How does a small helical protein grip a surface where oily side chains, small alanines and glycines, and charged groups lie side by side? Burying nonpolar surface pays, but stripping water from a charge is costly unless a partner awaits it. That is the problem posed by this site on a DUF4359 domain-containing protein from Rhodothermus.

Target sequence: MRIGLVLLLTVAGVLYLYNPKPRAFEEYVRNRAAEHLQQELGSSAVGRAFADAGADLAAVLARKAARRDNYYLWSIYTVDPDGDDGEKDYWRFLGIGGQFFLIERPVR

Starting design, an 82-residue minibinder with three helices: MEEEEEEEEEEKIREKLLEKLIDFPLEPLIRVKSKMYKLAKKTPKESGSASARIIQTILEKLLELFDELYEIKKKLEEEEEE

Predicted complex (target, then binder):
Amino acid sequence: MRIGLVLLLTVAGVLYLYNPKPRAFEEYVRNRAAEHLQQELGSSAVGRAFADAGADLAAVLARKAARRDNYYLWSIYTVDPDGDDGEKDYWRFLGIGGQFFLIERPVR
Amino acid sequence: MEEEEEEEEEEKIREKLLEKLIDFPLEPLIRVKSKMYKLAKKTPKESGSASARIIQTILEKLLELFDELYEIKKKLEEEEEE
Repeated sequence: MRIGLVLLLTVAGVLYLYNPKPRAFEEYVRNRAAEHLQQELGSSAVGRAFADAGADLAAVLARKAARRDNYYLWSIYTVDPDGDDGEKDYWRFLGIGGQFFLIERPVR
Repeated sequence: MEEEEEEEEEEKIREKLLEKLIDFPLEPLIRVKSKMYKLAKKTPKESGSASARIIQTILEKLLELFDELYEIKKKLEEEEEE
């Protein structure tokens, strides 16, 4: 048995445990939205109120519009804000190791 | 069941925002609306960063909430002028 196989199984076990769940994705989206909106809307009481509302809406949107494809070691979160089957305009996030990365698929 | 829960969450967010802002003067509100509108126009051109399309959708919802808040404040103003 090759040492590479043992290493792969060990890595697979760790990745399986750290495969982020839908609540983690919602929190990721909320935090990213809050960070971005607060930077753009300013630090006034009104700006923060809209940024917080926007962050909360982002979490709801992530829960409502995102679909999780679970590959056991990682997950793909596909967001389709239009819900329209006329365009293949999906954004995908790779959820791996407790983190999320935007996987942009250019027009293909 | 899950869809009803999500609609309730959006409604709670709407109500919380309106309660916080209904008593604020229009000038700060309009200033933030301008920033939201500008950001919404800019975001699609700068797509390619994470969450750009999600941010655009959220901004559209926030602008709708602003319009609703504005209409409520207009109605309150009309009642006071009677």

Nothing here is measured: a model predicts every structure and every effect on binding. A script chooses the changes, always in the binder, and each candidate is built on and compared with the working design, the best so far.

The first candidate has methionine in place of both Ser51 and Leu62, in helix 3. Ser51 grazes target Arg32, while Leu62 rests against target Phe50, Ala53, Gly54 and Leu57. I'd call the pair neutral for predicted binding, and it is not kept. Met51 reaches target Val29 and Arg32, but Met62 retains only Phe50 and Gly54, so a gain may offset a loss.

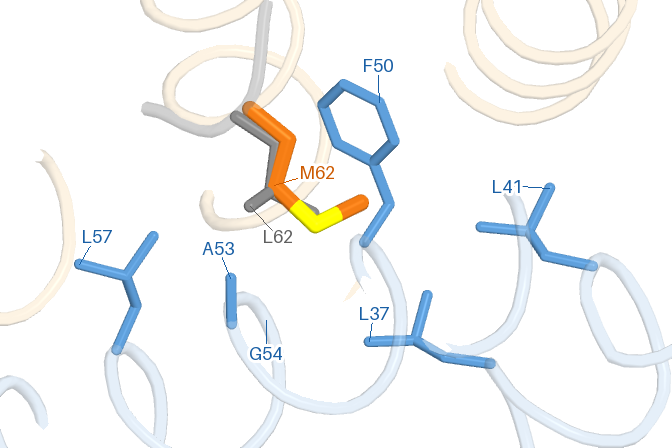
Methionine (orange) in place of Leu62 (gray), with target residues in blue, including Phe50, Gly54 and Leu57. Dashes in these pictures mark polar contacts in a single prediction; the text goes by what most predictions agree on, which may be fewer bonds.

Next come isoleucine in place of Pro28 and glutamine in place of Val32, in helix 2. Pro28 brushes target Val46, and Val32 covers target Val46, Gly47 and Phe50. Per the model, the pair probably impairs recognition severely, and it is dropped. The binder can no longer be placed reliably. A polar amide on a nonpolar patch is a plausible cause, though either change could contribute.

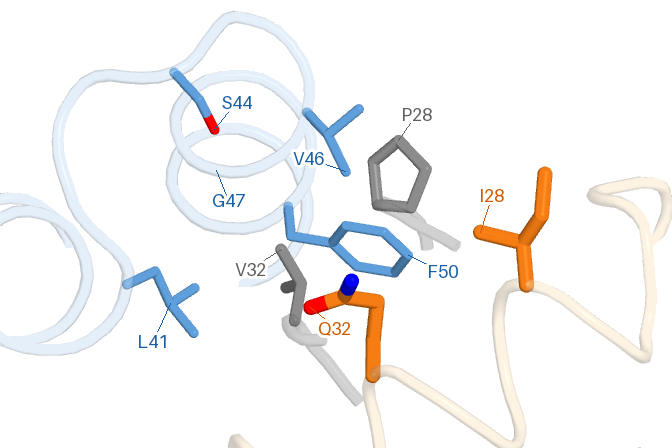
Glutamine in place of Val32 and isoleucine in place of Pro28, with target Val46, Gly47 and Phe50.

Glutamine in place of Leu17 comes with asparagine in place of Ser47. Leu17, in helix 1, lies against target Ala49, Phe50 and Ala53; Ser47, in a loop, has no steady partner. Predicted binding moves sharply downward, so neither stays. No dependable bound arrangement emerges, perhaps because glutamine cannot supply leucine's oily surface.

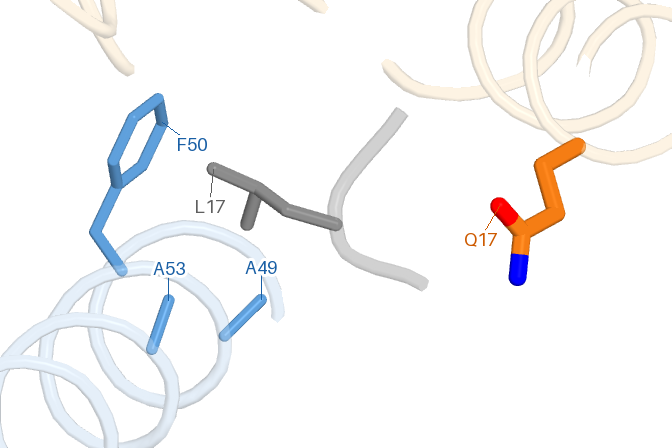
Glutamine in place of Leu17, overlaid on the earlier complex, with target Ala49, Phe50 and Ala53.

Histidine in place of Glu46 alters a loop residue with no lasting target contact. The binder bearing it is predicted to perform like the working design, which stands. Histidine finds no partner either, which likely explains the indifference.

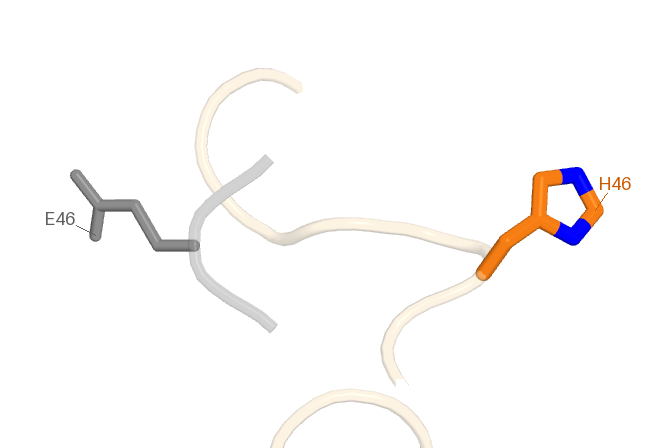
Histidine in place of Glu46, with no target residue close enough to show.

Now take tyrosine in place of Glu6, with methionine in place of Ser51. Glu6, in helix 1, leans on target Lys64, and Ser51 just reaches target Arg32. The likely effect, as modelled, is stronger binding, and both changes enter the working design. Tyr6 lies along target Arg63 and Lys64, Met51 meets target Arg32 and Ala33, and binder Glu3 gains a salt bridge to Lys64. Both new side chains may exploit the hydrocarbon stems of charged residues, but neither earns sole credit.

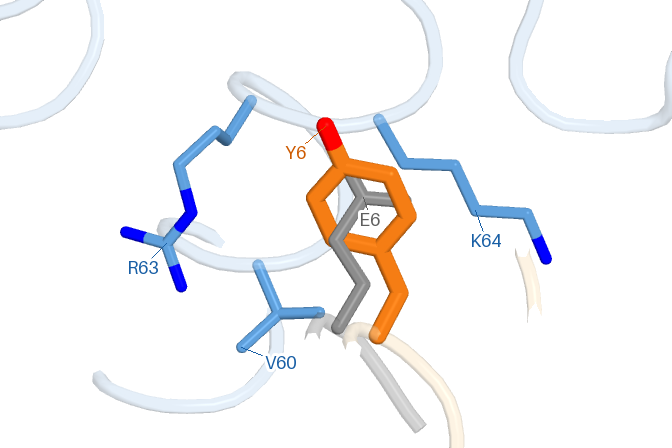
Tyrosine in place of Glu6, with target Val60, Arg63 and Lys64.

Arginine in place of Leu62 replaces a side chain now touching target Phe50, Ala53 and Gly54. I'd call it a heavy loser in predicted binding, and leucine stays. The modelled interface rearranges, leaving Arg62 near the like charge of target Lys64. Leucine's nonpolar seat probably cannot accommodate a long, charged group.

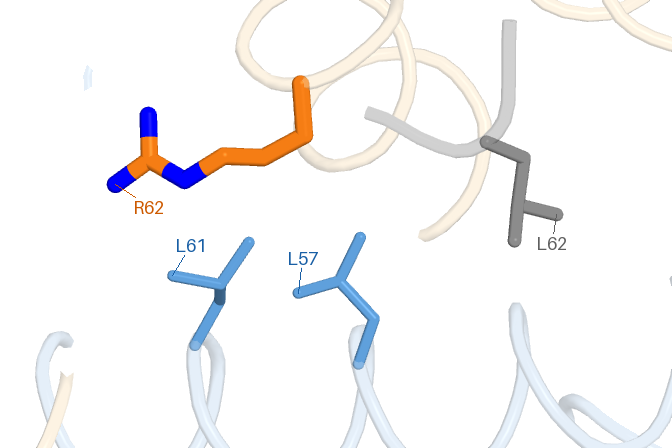
Arginine in place of Leu62, old and new binders overlaid, with target Leu57 and Leu61.

The next candidate has aspartate in place of Met36, which extends from helix 2 onto target Leu41 and Phe50. Per the model, recognition probably suffers greatly, so methionine remains. The binder has no trustworthy placement. A short carboxylate would presumably give up both reach and hydration against these oily residues.

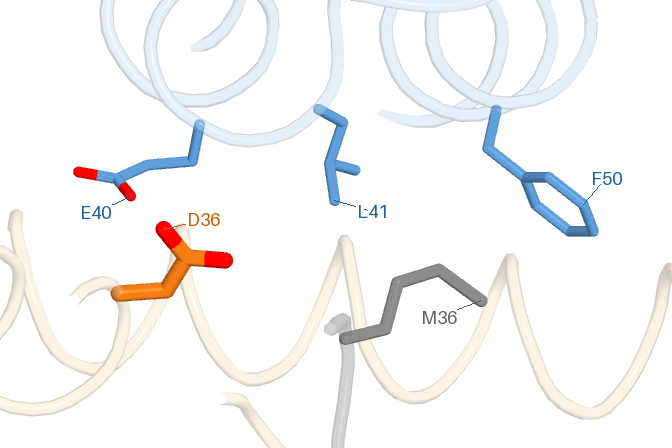
Aspartate in place of Met36, overlaid on the earlier complex, with target Glu40, Leu41 and Phe50.

Consider glutamine in place of Glu10 and alanine in place of Leu39. Glu10, in helix 1, touches target Leu57 and Val60; Leu39, in helix 2, touches target Glu40. Predicted binding moves in neither direction, and the pair is set aside. Gln10 keeps Leu57 and Ala39 keeps Glu40, suggesting that little of importance is lost.

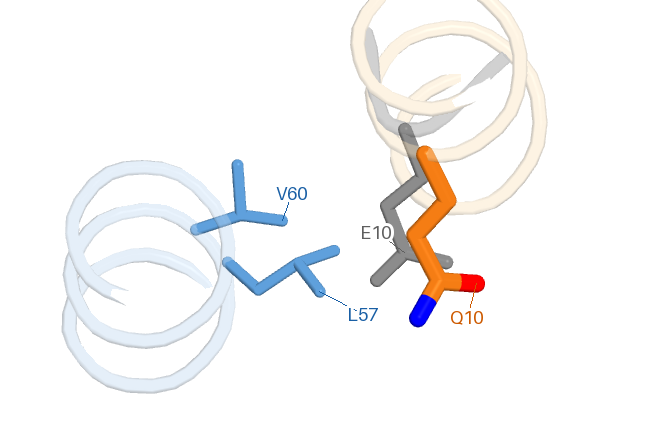
Glutamine in place of Glu10, with target Leu57 and Val60.

Another candidate puts phenylalanine in place of Leu39 and leucine in place of Ala50. Leu39 meets target Glu40, while Ala50, at the start of helix 3, skims target Trp91 and Leu102. The binder bearing both is predicted to outperform the working design, and replaces it. Phe39 spans target His36, Leu37 and Glu40, and Leu50 nestles among target Val79, Pro81, Trp91 and Phe93. Both plausibly bury more nonpolar surface, although their shares are unknown.

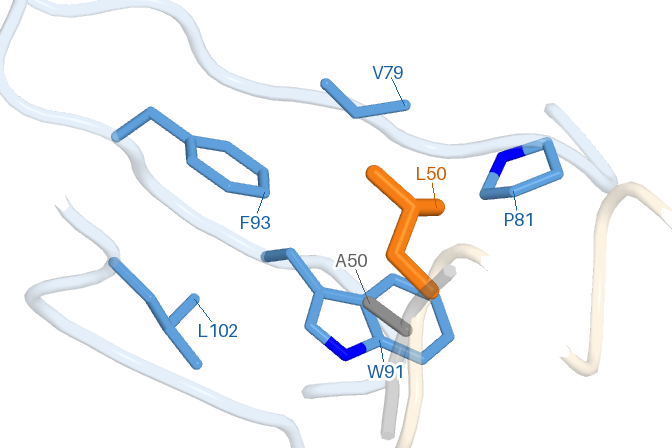
Leucine in place of Ala50, with target Val79, Pro81, Trp91 and Phe93.

In helix 3, valine in place of Arg53 accompanies leucine in place of Ile55. Arg53 lies against target Pro81 and Trp91 and forms salt bridges to Asp82 and Asp89; Ile55 contacts target Ala33 and Leu37. The expected effect is much weaker binding, and the pair is rejected. Val53 keeps only Trp91, whereas Leu55 retains its partners and adds target His36. The lost salt bridges seem the likelier cause.

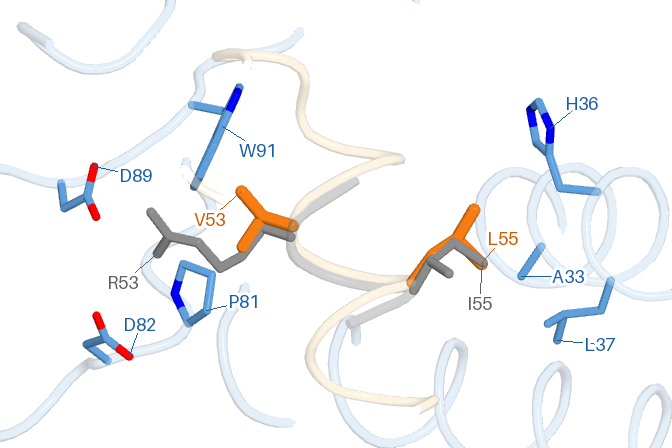
Valine in place of Arg53 and leucine in place of Ile55, with target His36, Asp82, Asp89 and Trp91.

Next are histidine in place of Ser49 and isoleucine in place of Leu62. Ser49, in the loop, grazes target Trp91, and Leu62 sits on target Phe50 and Gly54. On the prediction, I'd call this a loser by a wide margin, so neither is kept. His49 has no steady contact, and Ile62 keeps both partners. The contacts do not explain so large a drop.

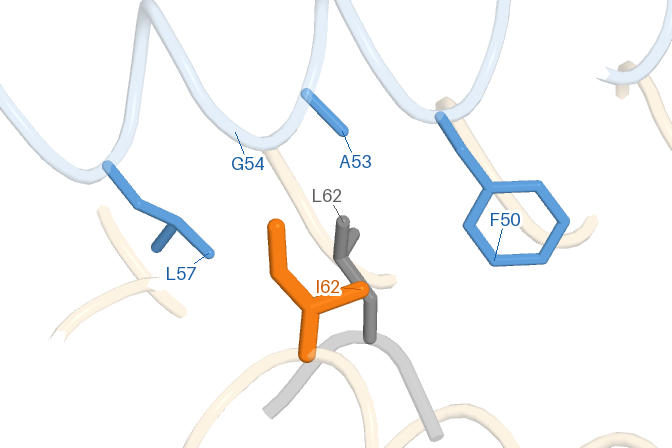
Isoleucine in place of Leu62, with target Phe50, Ala53, Gly54 and Leu57.

Isoleucine in place of Thr57 changes a helix 3 residue that touches target Leu61. Per the model, it probably enhances recognition, and it joins the working design. Ile57 bridges target Leu61 and Pro81, while neighboring binder Ile58 regains target Leu57. Trading a hydroxyl for a larger hydrocarbon group likely suits these nonpolar surroundings.

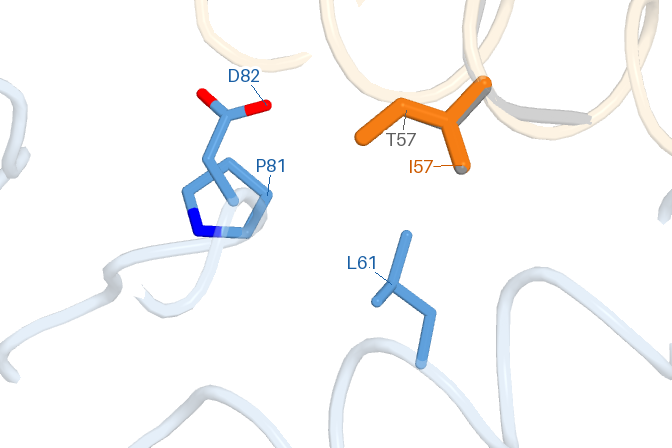
Isoleucine in place of Thr57, with target Leu61, Pro81 and Asp82.

Leucine in place of Ile55 now appears alone, where isoleucine contacts target Ala33 and Leu37. Computed binding stays about level, so isoleucine remains. Leu55 again adds target His36, to no evident benefit. This tolerance points to valine in place of Arg53 as the damaging half of the earlier pair.

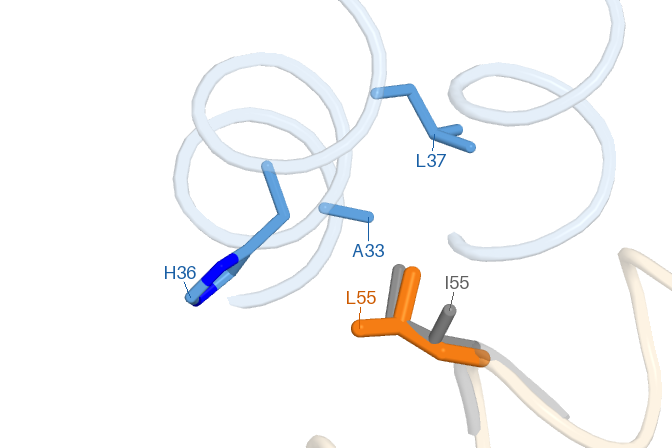
Leucine in place of Ile55, with target Ala33, His36 and Leu37.

Proline in place of Ser47 is paired with glutamate in place of Leu76. The loop serine now brushes target Trp91; Leu76, in helix 3, has no regular target partner. The binder bearing them is predicted to match the working design, which is retained. Pro47 still only brushes Trp91 and Glu76 finds no partner, so both positions appear peripheral.

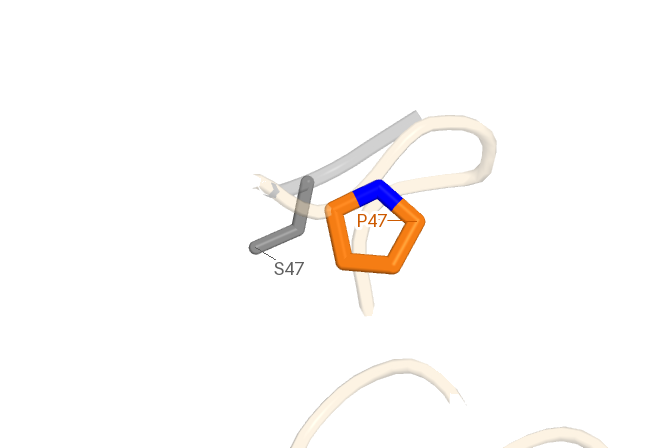
Proline in place of Ser47, with no target residue close enough to show.

Then come methionine in place of Leu29 and phenylalanine in place of Ile58. Leu29, in helix 2, rests on target Val46, and Ile58 fits against target Gly54, Leu57 and Ala58. The likely effect, as computed, is far weaker binding, and both are discarded. Met29 scarcely reaches Val46, Phe58 contacts target Leu57 and Leu61, and binder Phe39 loses target His36 and Leu37. The new ring may be too bulky for isoleucine's niche, though the changes are not tested separately.

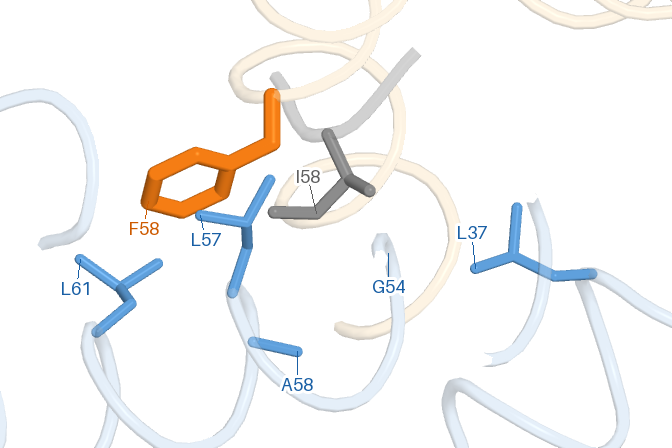
Phenylalanine in place of Ile58, with target Gly54, Leu57, Ala58 and Leu61.

Glutamine in place of Glu9 comes with methionine in place of Phe66. Glu9, in helix 1, touches target Val60 and pairs with Arg63; Phe66, in helix 3, meets target Phe50. I'd call this neutral for predicted binding, and neither is adopted. Gln9 only skims its partners, but binder Glu5 picks up a salt bridge to Arg63, which may compensate. Met66 preserves the Phe50 contact.

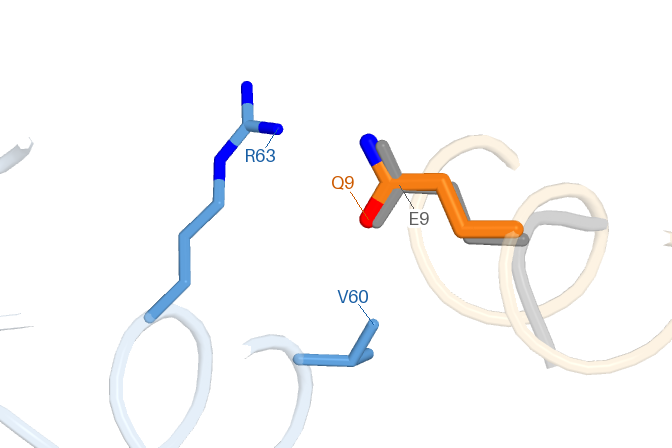
Glutamine in place of Glu9, with target Val60 and Arg63.

The best design overall carries Tyr6, Phe39, Leu50, Met51 and Ile57. It is predicted to bind far better than the start, with a confidently modelled interface.

Final sequence: MEEEEYEEEEEKIREKLLEKLIDFPLEPLIRVKSKMYKFAKKTPKESGSLMARIIQIILEKLLELFDELYEIKKKLEEEEEE

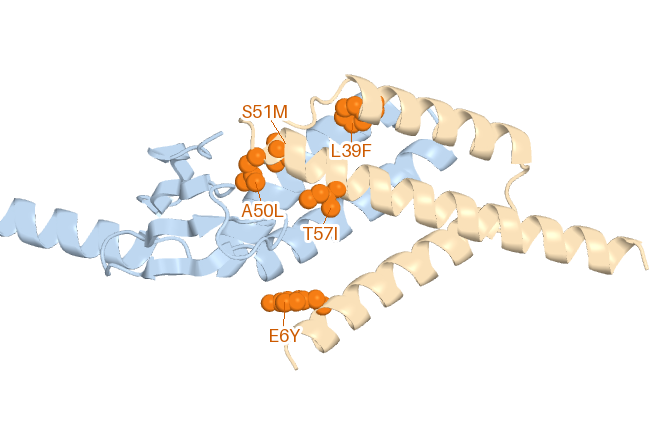
The final complex, with the target pale blue, the binder pale orange and the changed side chains as orange spheres.

The predictions favor a binder that covers the target's helical stretch from Leu41 to Ala58 with nonpolar side chains, notably binder Leu17, Val32, Met36, Ile58 and Leu62. Around this core they favor fuller hydrophobic contact: Ile57 between target Leu61 and Pro81, Phe39 near target Leu37 together with Leu50 beside target Trp91, and the pair of Tyr6 and Met51 against long charged side chains. Binder position 53 appears to need arginine's reach and positive charge near target Asp82.

The predictions argue against charge in the core, as with aspartate at binder position 36 or arginine at 62. Less certainly, because the evidence comes from paired changes, they disfavor glutamine at 17 or 32, an aromatic ring at 58 and isoleucine at 62. Added hydrophobic bulk seems to help only where the target has room for it.